Side-chain swaps in a minibinder against 3-hydroxyacyl-[acyl-carrier-protein] dehydratase

The target was 3-hydroxyacyl-[acyl-carrier-protein] dehydratase from Bacteroidota.

Target sequence: MELLNNFYKIINLYETESDKLLALVKIDKFHPIFKGHFPNHPVTPGVCTMQIIKELSEKWAGESLILKTARNVKFMAIINPELNEDVEFELQLEPVNDNEFSVKSTVSIENNPALKFSGIFQKV

Starting minibinder: SKEEVSPEELLLIVKNAAPKDEEFAELQQKLADKIEKEPEKFSQEIRKKISKLLEFYAIGIFKKKPKEEIEKITEETKKELEKILN

Folding the sequences together gives this model.
């Protein structure tokens, strides 16, 4: 299954002084995945949000990554792209060793958290 | 985890699950509707069971496990959701 073929665009991407990555992402509300999830009430699947976190981490690292460990995933609100196309991703990135780093991420809509993720990514 | 899963949190977990096929999406919608309308029918134990089931399913999809393994996880998830809805 292709999770993110033409699913989103990165509008802005900034790396801050504290190894924090800030991204403004626009989700394509017309993407076919929303037809079945749910009719007339689109909900961005949590795995799609997590895949965006992974792809942003890959841009920061400059290489492909795989998820080694998902430590925590907390769903706090629904991301409905018909109501809020613009989604803010905040990632805190810390090396664990030469081949691994931890990511803590908060995904927000209009400054309200919708998902929090923490995990370990491994370089491929 | 020993954390409680509230009916509100459960609803978010159910709605965030990616539908693998039409049958899965239908079960997901029925489950969400029932939680929203009759939250008292979902005990703490059942809410934890559904939460764990859907989190395991989501991790499997996210890690892009082999097709056969994903199909097995999907069918097991559907079966367990059907039991809960009956």
């Amino acid at each position: 299954m292709e999770l993110l073929n033409n699913f989103y665009k990165i509008i802005n991407l900034y790396e801050t002084e504290s190894d924090k990555l800030l991204a403004l992402v626009k989700i394509d509300k017309f993407h076919p995945i929303f037809k079945g999830h749910f009719p007339n009430h689109p909900v961005t699947p949590g795995v799609c949000t997590m895949q965006i976190i992974k792809e942003l981490s890959e841009k920061w690292a400059g290489e492909s990554l795989i998820l080694k460990t998902a430590r925590n995933v907390k769903f706090m609100a629904i991301i409905n792209p018909e109501l809020n196309e613009d989604v803010e991703f905040e990632l805190q990135l810390e090396p664990v060793n030469d081949n691994e780093f931890s990511v803590k991420s908060t995904v927000s809509i209009e400054n309200n958290p919708a998902l929090k993720f923490s995990g370990i990514f491994q370089k491929v | 985890s020993k954390e409680e899963v509230s009916p509100e949190e459960l609803l978010l977990i159910v709605k965030n699950a990616a539908p693998k096929d039409e049958e899965f999406a239908e079960l997901q919608q029925k489950l969400a509707d029932k939680i929203e309308k009759e939250p008292e029918k979902f005990s703490q134990e059942i809410r934890k069971k559904i939460s764990k089931l859907l989190e395991f399913y989501a991790i499997g999809i996210f890690k892009k496990k082999p097709k056969e393994e994903i199909e097995k996880i999907t069918e097991e998830t559907k079966k367990e959701l059907e039991k809960i809805l009956n």

All structures and outcomes described here were computed, so they are plausible predictions that no measurement has confirmed.

1. Q28Y ranked worse than the starting design, which remained the template, the best design so far and the basis for the next variant. In the binder's second helix, Q28 had rested against target F38. With tyrosine there, the binder could not be placed reliably on the target. The bulky ring may have been hard to accommodate, but there were no dependable new contacts to show this.

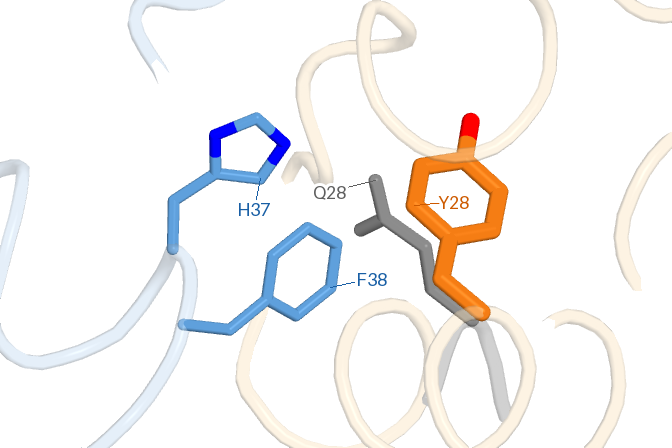
Q28Y beside target H37 and F38, with the old side chain in gray, the new one in orange and target residues in blue. Only one of the repeated predictions is pictured each time, with dashes for its possible hydrogen bonds; some don't hold up in repeat predictions, and the text doesn't count them.

2. K63L was predicted to be harmless but no help, and the template kept its lysine. Both side chains lay against target L67 from the third helix, suggesting that the hydrocarbon stem of lysine served as well as leucine. The variant also brought binder K64 near the like charge of target K54.

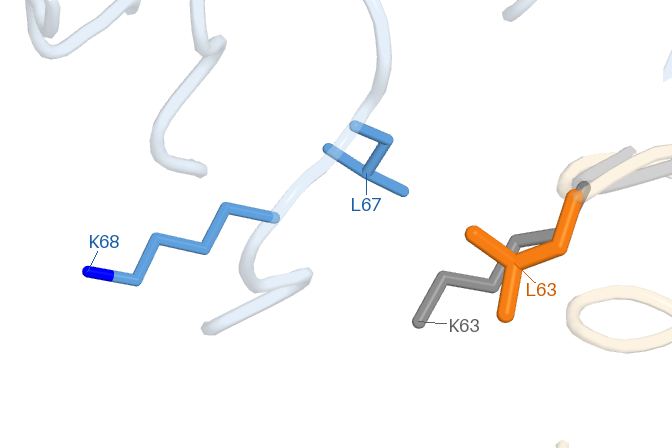
K63L with target L67 and K68.

3. A58S was predicted to bind better and became the template. The swap added a hydroxyl to a small side chain in the third helix, yet serine, like alanine, only grazed target V47. Elsewhere, binder I13 lost its contact with target F75. These contacts did not explain the gain.

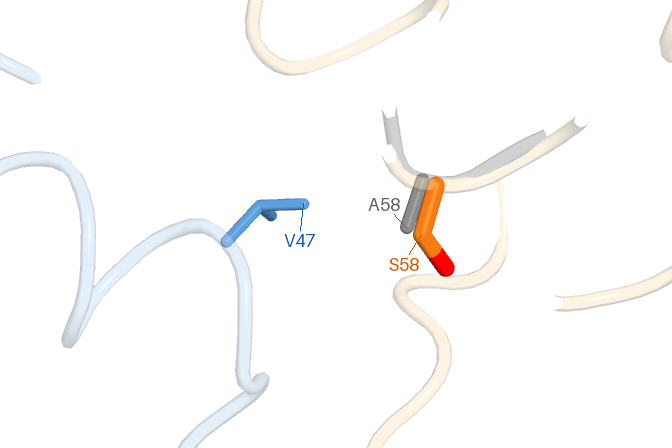
A58S next to target V47.

4. Q28K was expected to be a far weaker binder and was discarded. Glutamine had leaned on target F38, whereas the lysine variant had no trustworthy placement. Since an aromatic ring and a long, positively charged side chain had both done worse, the site seemed to prefer the moderate size and neutral amide of glutamine.

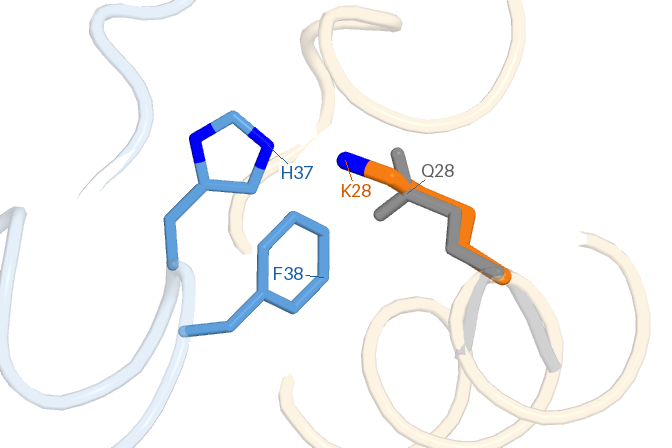
Q28K laid onto the earlier design's pose, with target H37 and F38.

5. With F62K, predicted affinity decreased sharply, so the template was unchanged. F62, in the third helix, had nestled among target M50, Q51, K54, L67 and F121, and no reliable binding arrangement emerged with lysine. The swap probably put a charge into a largely hydrophobic pocket, close to the target's own positive K54, while removing the ring that had filled it.

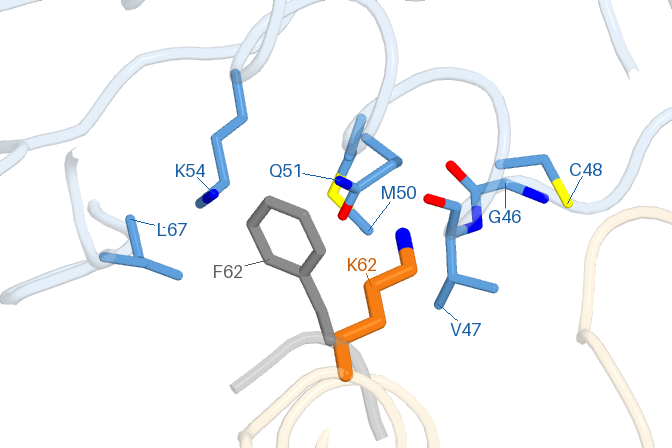
F62K laid onto the earlier design's pose, with target residues including V47, M50, Q51, K54 and L67.

6. F62V was predicted to bind worse and was not kept. Valine still met target M50 and L67 and also touched V47, but it gave up Q51, K54 and F121. Binder I13 regained target F75, while binder K64 came close to the like-charged target K54. Hydrophobic character alone was apparently insufficient at position 62, where the reach of the ring also seemed to matter.

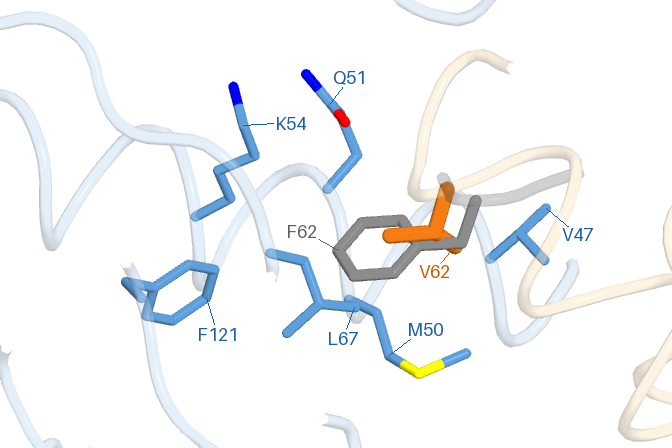
F62V among target V47, M50, Q51, K54, L67 and F121.

7. L12I/K20L increased predicted affinity, and both swaps joined A58S in the template. In the first helix, L12 had covered target F75, M76, A77 and I78. Isoleucine, which branches closer to the backbone, retained all but I78. Position 20, in the following loop, made no lasting target contact as either lysine or leucine. Farther away, binder I59 gained a contact with target V73. Because the swaps arrived together, neither could be given the credit.

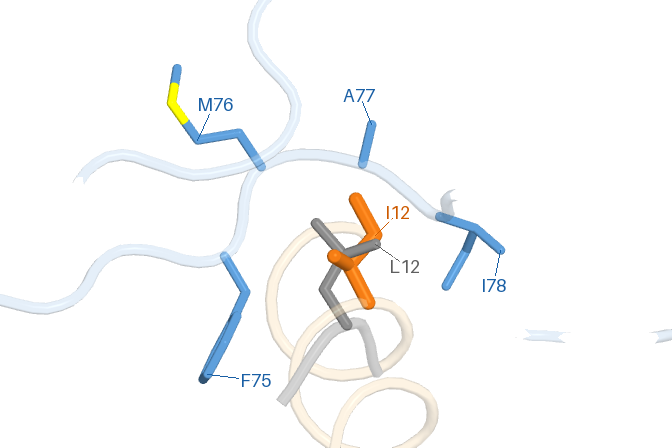
L12I against target F75, M76, A77 and I78.

8. F62V/K64I ranked far worse, and neither swap was carried forward. F62 had contacted target M50, Q51, K54, L67, F117 and F121, of which valine kept only M50. The binder's loop residue K64 had brushed target M1 and Q51, while isoleucine found no regular partner. Binder I59 and K63 also parted from target A70 and L67, respectively. New contacts elsewhere, including hydrogen bonds to the backbone of target G46 and V47, evidently did not compensate. The underfilled pocket probably contributed, as with F62V alone, but the share due to K64I was not isolated.

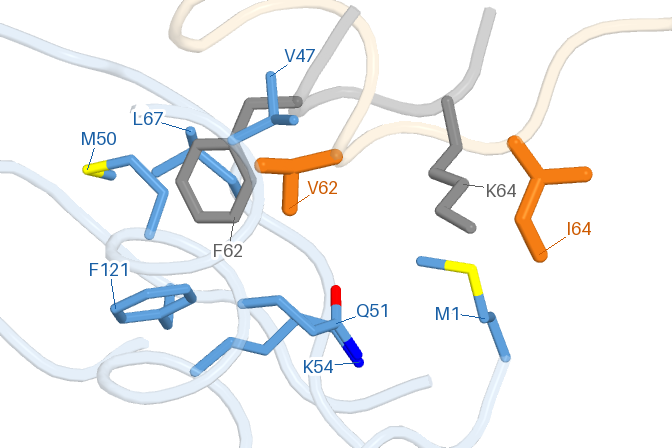
F62V/K64I with target M1, V47, M50, Q51, K54, L67 and F121.

9. I35L left predicted affinity about the same and was not adopted. Neither isoleucine nor leucine at this second-helix position engaged the target consistently. An exchange of similar hydrophobic side chains outside the interface presumably changed little that the target could sense.

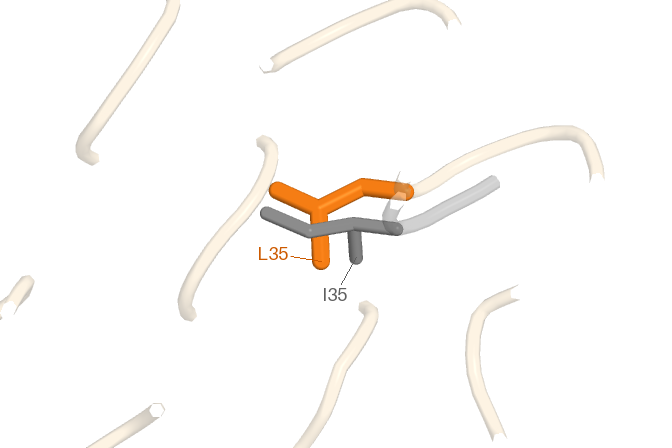
I35L, with no target residue close enough to be drawn.

10. P19D was predicted to be very harmful, so proline stayed. From the loop after the first helix, P19 had pressed against target H37, a contact that aspartate did not maintain. Binder K15 also lost its backbone hydrogen bond to H37, and binder N16 no longer sat against target G46, although binder S58 gained target F75. Proline restricts the backbone, so it may have held the loop and its neighbors in position as well as supplying a contact of its own.

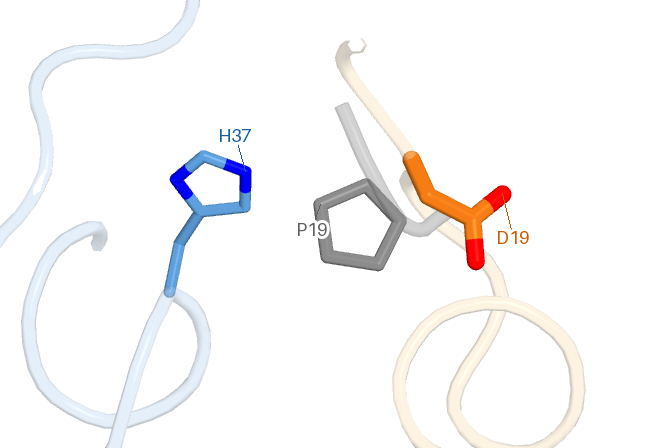
P19D beside target H37.

11. F62I was expected to be a weaker binder and was set aside. Isoleucine preserved contacts with target M50, Q51 and L67 but lost K54, F117 and F121. Hydrogen bonds appeared from binder Q28 to target H37 and from binder K63 to the backbone of target K68, without rescuing the variant. Like valine, isoleucine seemed too short to reach the aromatic part of the pocket.

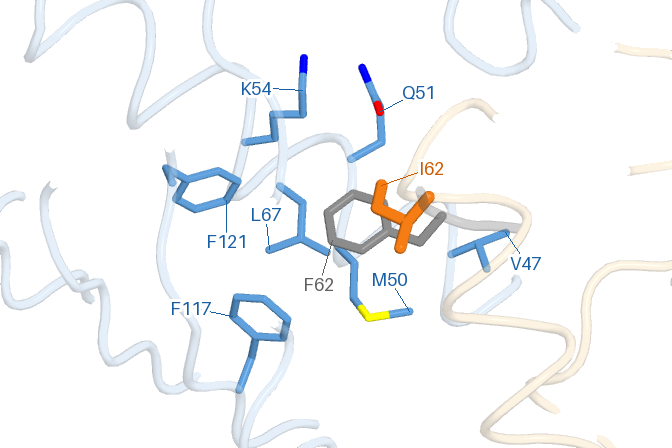
F62I among target V47, M50, Q51, K54, L67, F117 and F121.

12. K34I was predicted to be helpful and entered the template alongside L12I, K20L and A58S. This second-helix position had no persistent target contact before or after the swap. Elsewhere, binder N16 gained a hydrogen bond to the backbone of target G46, while the backbone of binder A17 lost its bond to target H37. An indirect effect through the binder's own fold was possible, but the contacts gave no clear reason.

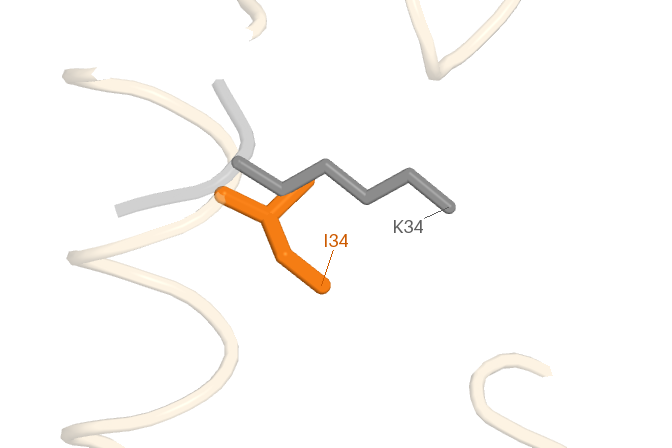
K34I, with no target residue near enough to appear.

13. I61H was predicted to bind far worse and was dropped. In the third helix, I61 had made a hydrophobic contact with target V47. Histidine instead skimmed target L67 and A70, and the binder shifted on the target. Binder I13, I59 and F62 lost target F75, A70 and M50, respectively, while hydrogen bonds formed to target H37, V47 and L67. The more polar ring probably suited V47 poorly, and the new bonds did not appear to repay the lost hydrophobic packing.

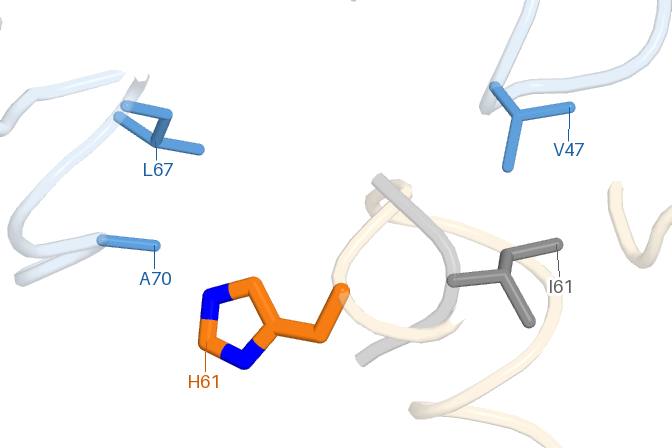
I61H with target V47, L67 and A70.

14. I35L, now made on the template containing K34I, again ranked about the same and was left out. Position 35 stayed clear of sustained target contact with either side chain. Having isoleucine as its neighbor did not seem to make this conservative swap matter any more than before.

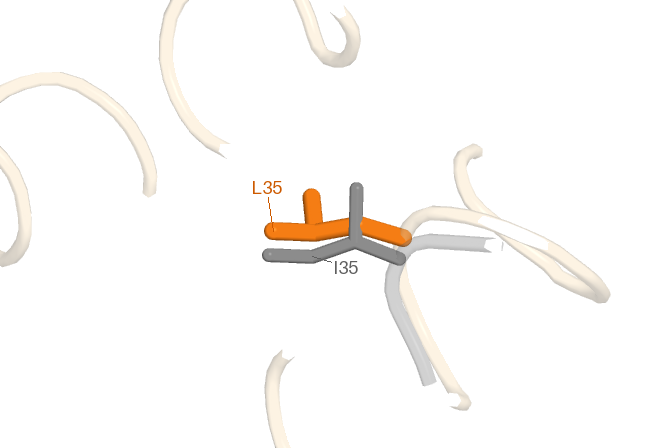
I35L, with no target residue within drawing distance.

15. Q28F decreased predicted affinity, and glutamine was retained. In this template, Q28 both touched target F38 and formed a hydrogen bond to target H37, whereas phenylalanine held on to neither. Binder N16 also traded a hydrogen bond to the backbone of target G46 for one to that of A77. Together with the tyrosine and lysine results, this suggested that a neutral amide fitted here better than a larger side chain, even beside aromatic target residues.

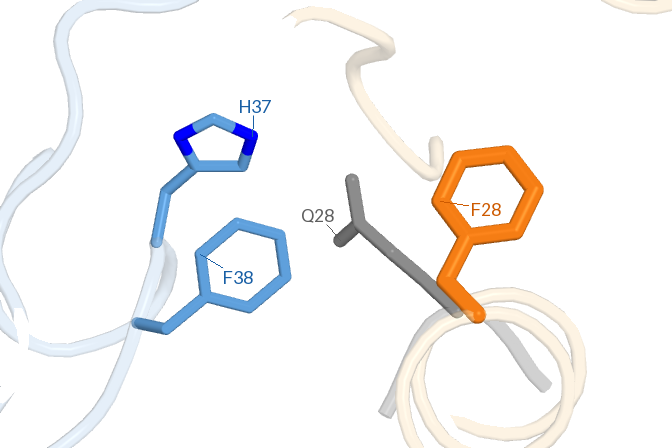
Q28F beside target H37 and F38.

16. I13F ranked far worse and was rejected. Both side chains at this first-helix position contacted target F75, but the variant lost the hydrogen bond from the side chain of binder N16 to the backbone of target G46. The larger ring may have crowded the helix against the target, though the contacts alone did not account for so large a decline.

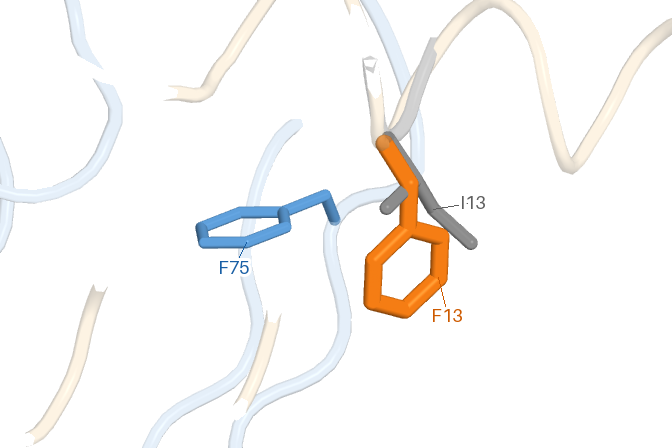
I13F against target F75.

17. I12A was predicted to bind about as well as the template, which kept isoleucine. I12 had by now spanned target F75, M76, A77 and I78, while alanine reached only M76 and A77, so bulk at this position appeared dispensable. Binder N16 again moved its hydrogen bond from the backbone of target G46 to that of A77. Since that happened here at no evident cost, the same switch was unlikely to explain the Q28F result by itself.

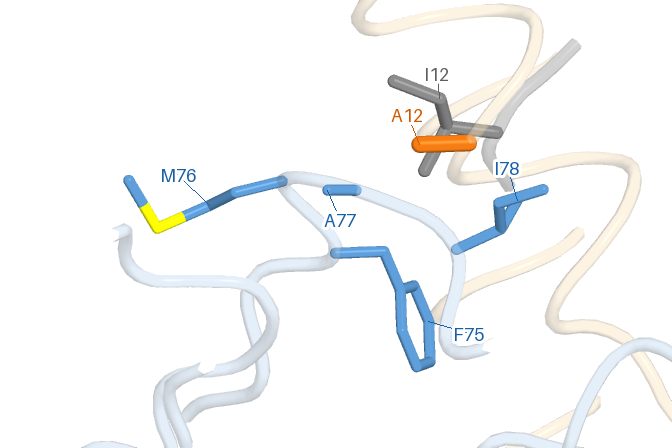
I12A with target F75, M76, A77 and I78.

The best design overall was variant 12, which carried L12I/K20L/K34I/A58S. It ranked far better than the starting design, and its interface was predicted with confidence.

Final minibinder: SKEEVSPEELLIIVKNAAPLDEEFAELQQKLADIIEKEPEKFSQEIRKKISKLLEFYSIGIFKKKPKEEIEKITEETKKELEKILN

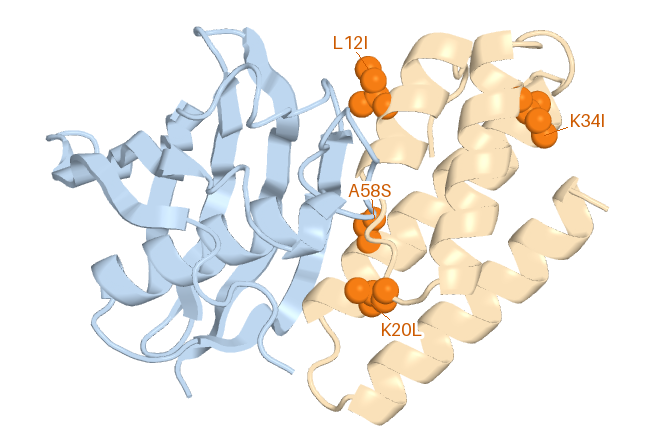
The whole final complex, with the target in pale blue, the binder in pale orange and the side chains that differ from the start as orange spheres.

The predictions favored a binder with a large aromatic side chain at position 62, where phenylalanine filled the pocket formed by target V47, M50, Q51, K54, L67, F117 and F121. Beside it, they favored hydrophobic I61 against target V47. The rest of that helix set S58 against target F75, I59 against target A70 and V73, and either lysine or leucine at position 63 against target L67.

In the first helix, the predictions preferred isoleucine over phenylalanine at position 13, facing target F75, while position 12 tolerated alanine. Binder K15 and N16 supplied hydrogen bonds to target H37 and G46, respectively, although neither was varied. Around target H37 and F38, the favored binder residues were rigid proline at 19 and neutral, polar glutamine at 28.

The changes predicted to be worth avoiding were a charge or a smaller branched side chain at 62, histidine at 61, phenylalanine at 13, aspartate at 19, and aromatic rings or lysine at 28. The predicted gains came from variants that left those positions intact and made conservative swaps at the interface or changes outside it.